# Minibinder replacements against a Colletotrichum FAD-binding protein

The target is an FAD-binding domain-containing protein from the Colletotrichum acutatum species complex.

Target sequence: MVGDAAHGTLPHSGNGAAQAIEDCSVLTGIFLRLTSLNELEAAFKAYDQVRIPRSQKIVEITRSFGRLYSRDPDEIVLDEMEAEMREGGMYINGVDMEAQVESAIDAFERFKEISN

Starting minibinder: SEEEEERLRSVIEALVDQLFYAALVAVGGDGELREELEELGEEVKRKIRGLPNASDADFFRRIQRRVEDLAEANQ

All structures and outcomes here are model predictions, and none has been checked by experiment.

## A23F

With A23F, the binder is predicted to bind more weakly. In its first helix, A23 rests against target I21, and phenylalanine reaches C24 as well. Contacts shift elsewhere, with binder V44 losing target T28, so the ring may disturb the surrounding fit. The starting sequence remains the working design.

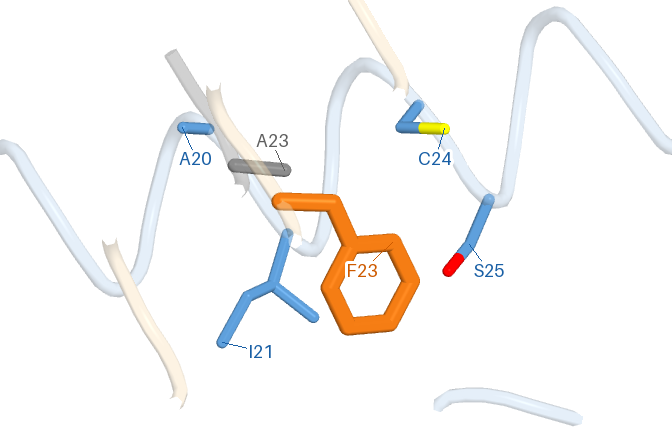
A23F beside target A20, I21, C24 and S25, with the old side chain gray, the new one orange and target residues blue. Throughout, dashed lines are the polar contacts of just the one model drawn; a bond that most other predictions lack is treated as absent in the text.

## A26F and L51Y

Together, A26F and L51Y are predicted to diminish binding sharply. Binder A26 meets target A17, while L51, in the loop between the second and third helices, nestles against target L34, T35, S36 and L37. The variant cannot be placed reliably and is dropped. Either ring could be too bulky.

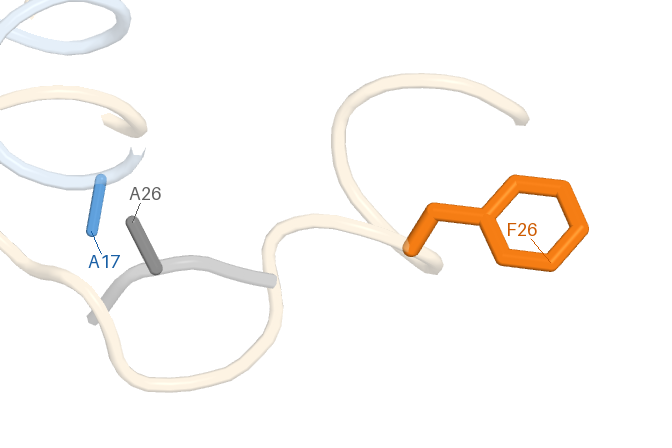
A26F near target A17, with the variant laid onto the earlier design's pose.

## L51F

L51F alone is predicted to bind far more weakly, again with no dependable binding arrangement. The target loop from L34 to L37 seems to suit branched leucine better than a flat ring, which could also account for the previous result. L51 stays.

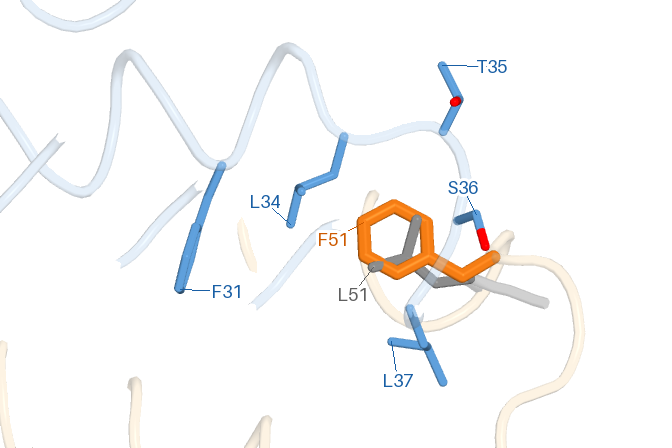
L51F with target F31 and L34 through L37.

## L70F

L70F leaves predicted binding about the same. In the binder's third helix, leucine touches target F44 and Y47, whereas phenylalanine keeps only Y47. Binder L19 gains contact with target L27, perhaps offsetting the loss. The working design keeps L70.

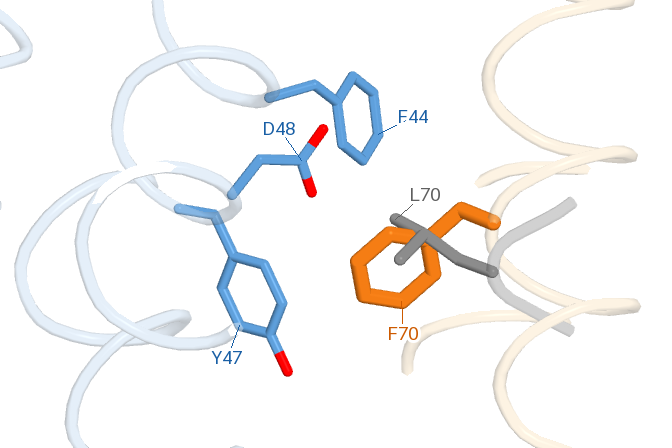
L70F with target F44, Y47 and D48.

## R62Y, V67F and A73Q

This third-helix variant is predicted to bind much more weakly. Y62 still touches target E41 but cannot form arginine's salt bridge. F67 loses valine's contact with target F44, and Q73 only grazes target A5, where alanine sat against G3. Binder L70 also loses target Y47. Any of the replacements could be responsible, and none is kept.

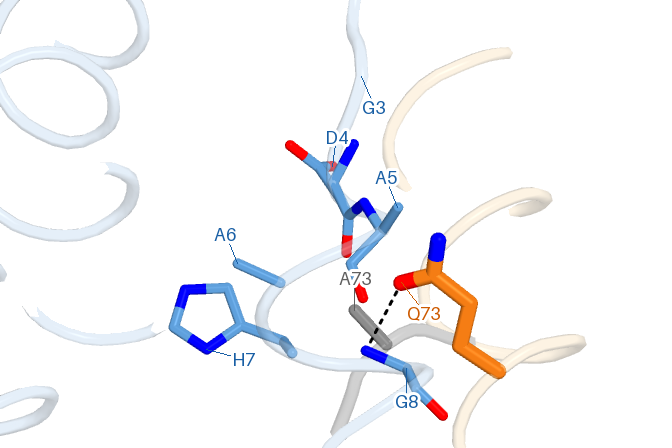
A73Q with target G3 through G8.

## L19F

L19F is predicted to boost binding. In the binder's first helix, leucine only skims target C24 and L27, while phenylalanine lies against D23, L27 and Y47. Binder V16, A23 and A26 also gain contacts, with target F31, C24 and I21 respectively. The longer nonpolar side chain probably fills open space and helps seat the helix. This variant becomes the working design.

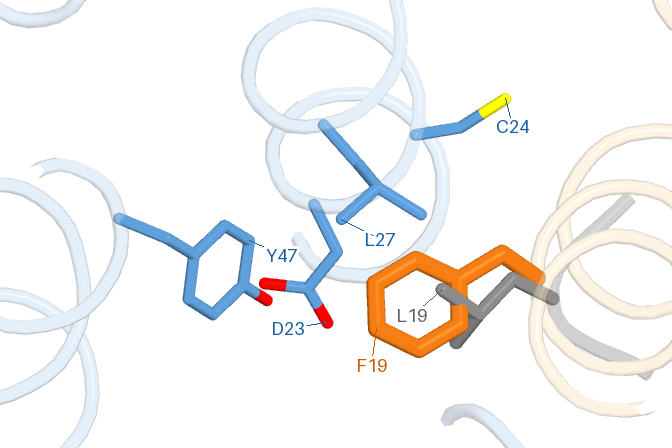
L19F with target D23, C24, L27 and Y47.

## E5I

Predicted binding is essentially unchanged by E5I. Near the start of the binder, both side chains merely brush target L37, so the added hydrophobic surface apparently has little to cover. E5 stays.

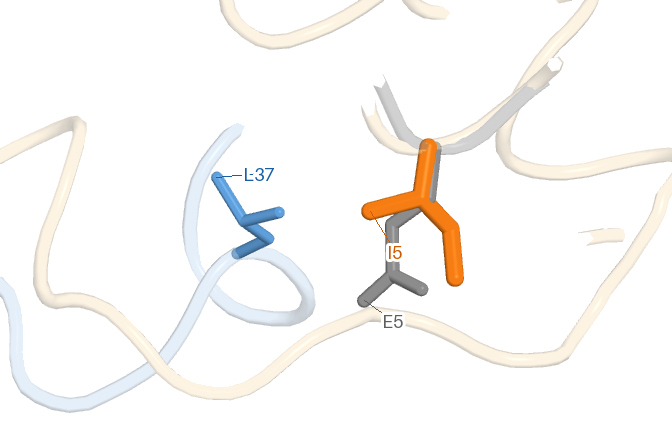
E5I near target L37.

## V27I and I48L

V27I with I48L makes little difference to predicted binding. Binder I27 meets target I21 more fully than valine does, and second-helix L48 keeps isoleucine's contact with target F31. These conservative replacements are not carried forward.

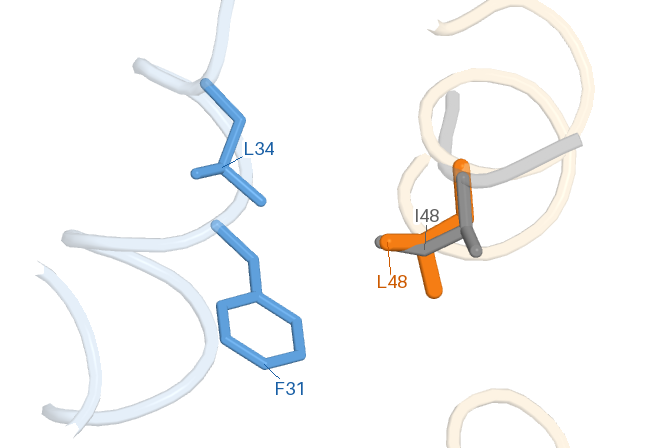
I48L with target F31 and L34.

## A54E

A54E is predicted to diminish binding greatly. In the binder loop, alanine lightly touches target N38. Glutamate has no lasting partner, and the binder adopts another pose. So small a lost contact does not explain the size of the effect. The replacement is dropped.

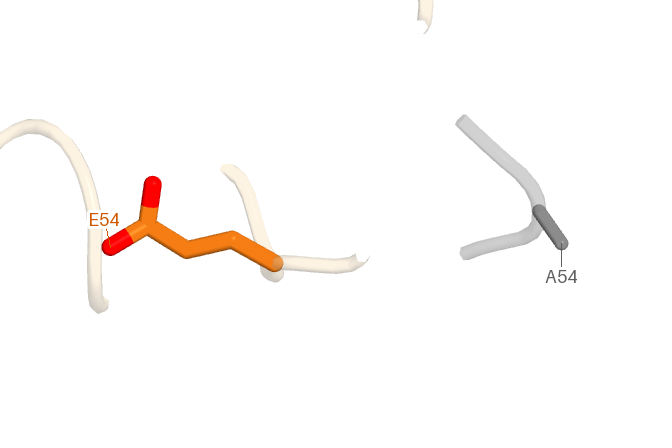
A54E, with the old binder laid onto the new pose and no target residue close enough to draw.

## S55A

The S55A variant is predicted to bind about as well as the working design. Binder S55 hydrogen-bonds to target N38 through both backbone and side chain. Alanine retains the backbone bond, and binder P52 gains target T35. The hydroxyl appears dispensable, but removing it brings no benefit, so S55 stays.

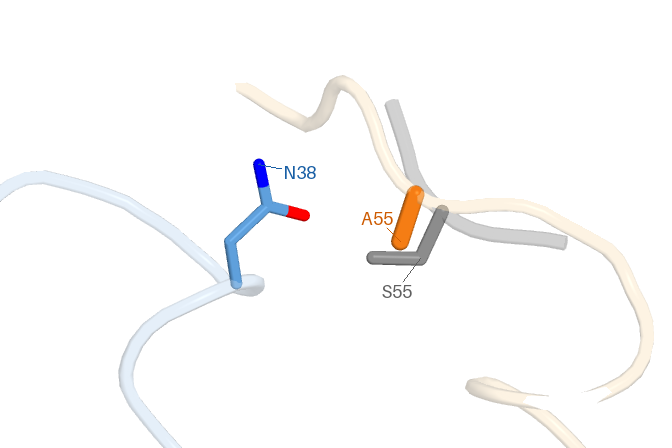
S55A beside target N38.

## A26V

A26V has no clear effect on predicted binding. Valine touches target A17 and I21 just as alanine does, suggesting room for a small branched side chain but nothing new for it to reach. The binder keeps A26.

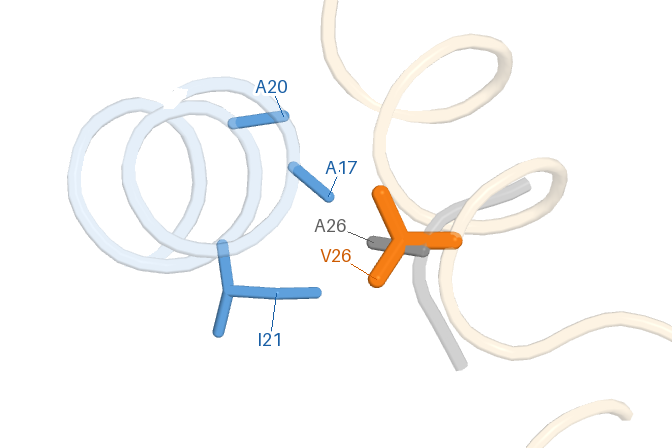
A26V with target A17, A20 and I21.

## R9L, F59L and A73G

Predicted binding holds steady with R9L, F59L and A73G. Binder L9 preserves the contact with target L37. In the third helix, L59 keeps target N38 and trades L37 for E41, while position 73 stays marginal. Binder E5 gains target L37, but I12 loses target F44, E43 loses target L32, and S55 loses its backbone bond to target N38. Individual effects may cancel, and none of the replacements is kept.

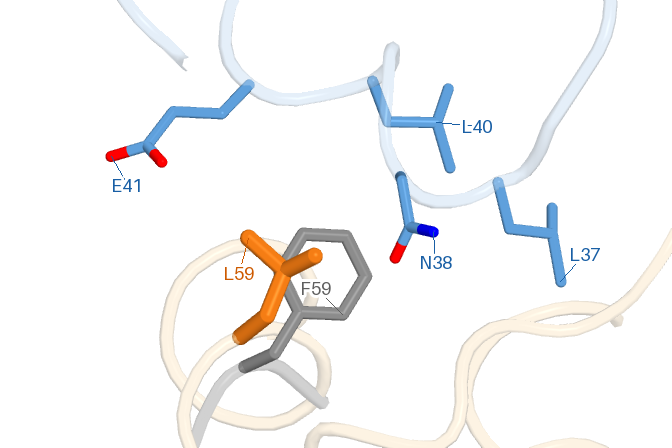
F59L with target L37, N38, L40 and E41.

## F19M

With F19M, predicted binding is comparable. Methionine reaches the same target residues, D23, L27 and Y47, although binder I12, V16 and A23 each lose a contact. Nonpolar reach therefore seems more important here than aromaticity. F19 stays.

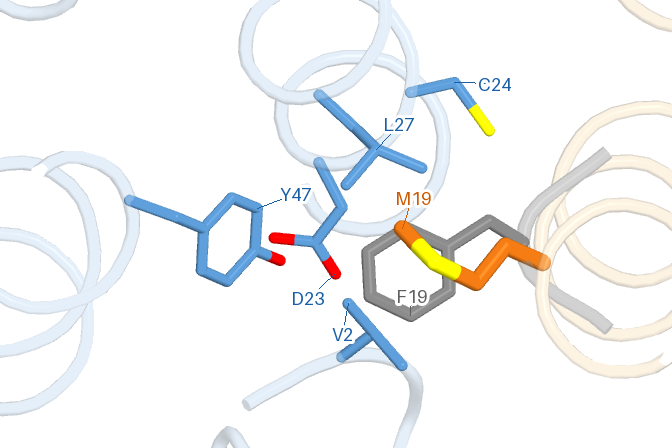
F19M with target D23, C24, L27 and Y47.

## F19Q and N74E

F19Q and N74E together are predicted to diminish binding. Glutamine retains target L27 but loses D23 and Y47, and near the binder's end, E74 gives up asparagine's contact with target A6. A polar amide may suit the site at position 19 poorly, though N74E could also contribute. Both are dropped.

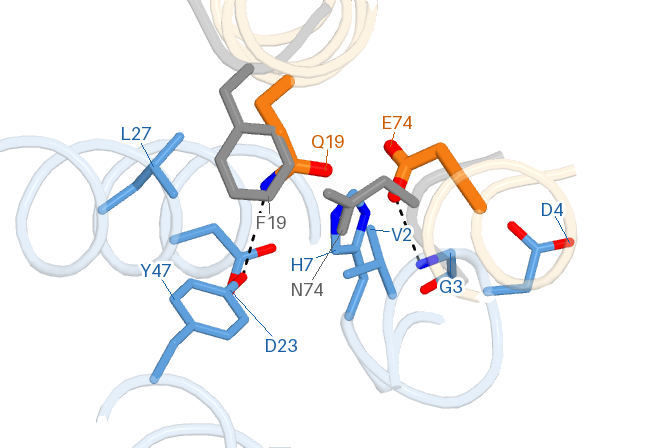
F19Q and N74E with target residues including D4, H7, D23, L27 and Y47.

## L15R and L51E

The variant carrying L15R and L51E is predicted to bind far more weakly. Binder L15 normally lies against target F44, and L51 against the target's L34 to L37 loop. With charges at both positions, no credible complex emerges. Burying either charge would probably be costly, and both leucines stay.

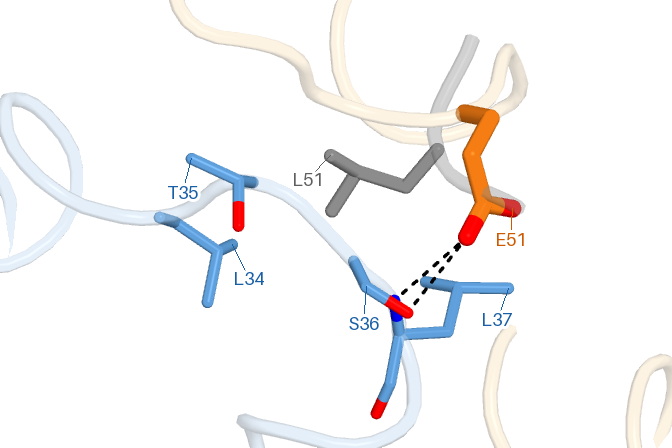
L51E with target L34, T35, S36 and L37.

## L33R and F59Y

With L33R and F59Y, the binder is predicted to bind more tightly. In its second helix, L33 has no consistent target contact, and arginine only grazes target I21. F59 leans on target L37 and N38, whereas Y59 lies against N38 and E41 and hydrogen-bonds to the backbone at L37, N38, L40 and E41. The added hydroxyl offers a plausible explanation, since exposed backbone needs polar partners, but neither replacement is tested alone. Both enter the working design.

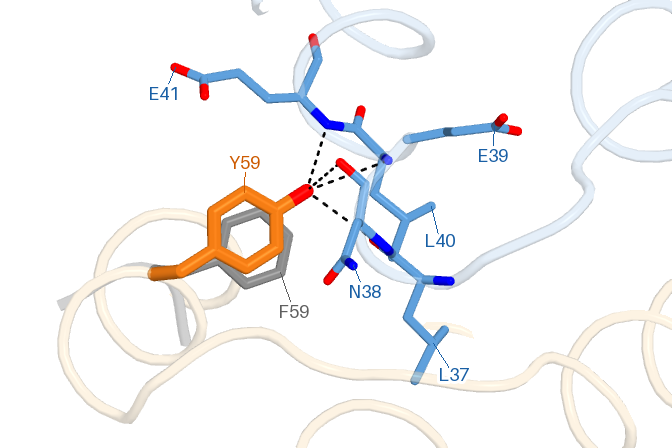
F59Y with target L37 through E41.

## F20I, N53S and A54D

F20I, N53S and A54D are jointly predicted to boost binding. Binder I20 keeps target C24, and S53 keeps target L37. The backbone of D54 now hydrogen-bonds to target N38, while that of S55 stops doing so. Binder L15, F19 and V27 gain target L27, C24 and I21 respectively, and I48 loses target F31. The first helix may sit more closely, but no single replacement can be credited. Given D54, negative charge alone seems unlikely to explain the A54E result. All three are carried forward.

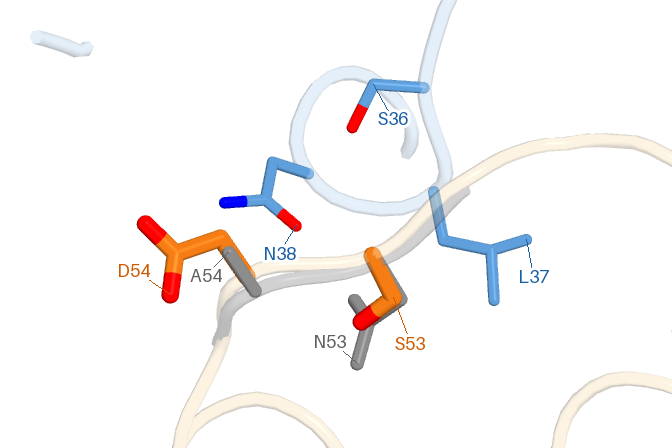
N53S and A54D with target S36, L37 and N38.

## R66A

R66A leaves predicted binding roughly level. In the binder's third helix, alanine keeps the contact with target F44 but loses arginine's salt bridge to target D48. That charge pair seems to add little, perhaps because water competes for it. R66 stays.

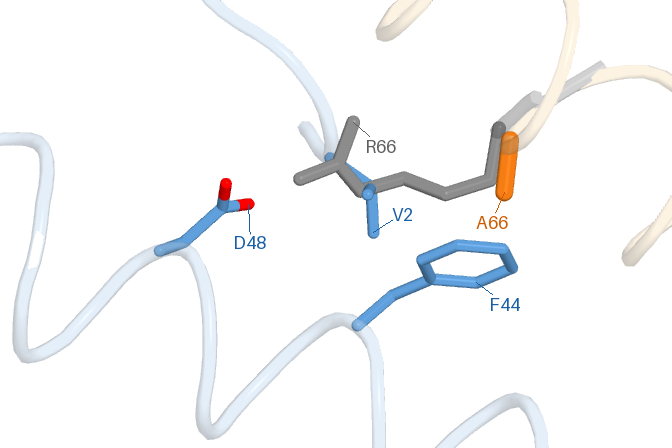
R66A with target V2, F44 and D48.

## The final design

The best design carries L19F, F20I, L33R, N53S, A54D and F59Y. It is predicted to bind far more tightly than the start, with a confidently modelled interface.

Final sequence: SEEEEERLRSVIEALVDQFIYAALVAVGGDGERREELEELGEEVKRKIRGLPSDSDADYFRRIQRRVEDLAEANQ

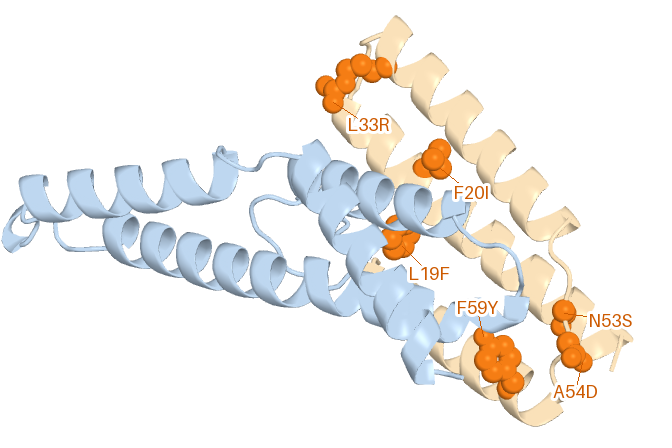
The final complex, with the target pale blue, the binder pale orange and side chains that differ from the start as orange spheres.

## What the predictions favor

The predictions favor nonpolar side chains along the target's helices. Binder I12, L15, V16, V44, I63, V67 and L70 cover the surface formed by target L27, F31, L40 and F44. Binder position 19 favors phenylalanine or methionine, which reach target D23, L27 and Y47. Small side chains suit binder positions 23 and 26.

At the target's L34 to N38 segment, the favored binder has leucine at 51, backbone hydrogen bonds from P52 and D54, and a tyrosine at 59 that bonds to the target backbone. D54 and Y59 each arrive with other replacements, so their separate worth is uncertain. Binder R62 pairs with target E41 and is prudent to keep, while the R66 salt bridge and S55 hydroxyl each appear optional.

The predictions argue against phenylalanine at binder positions 23 and 51 and glutamate at 54. Less certainly, because the evidence comes from combined replacements, they disfavor charges at 15 and 51, glutamine at 19 and rings at 62 and 67.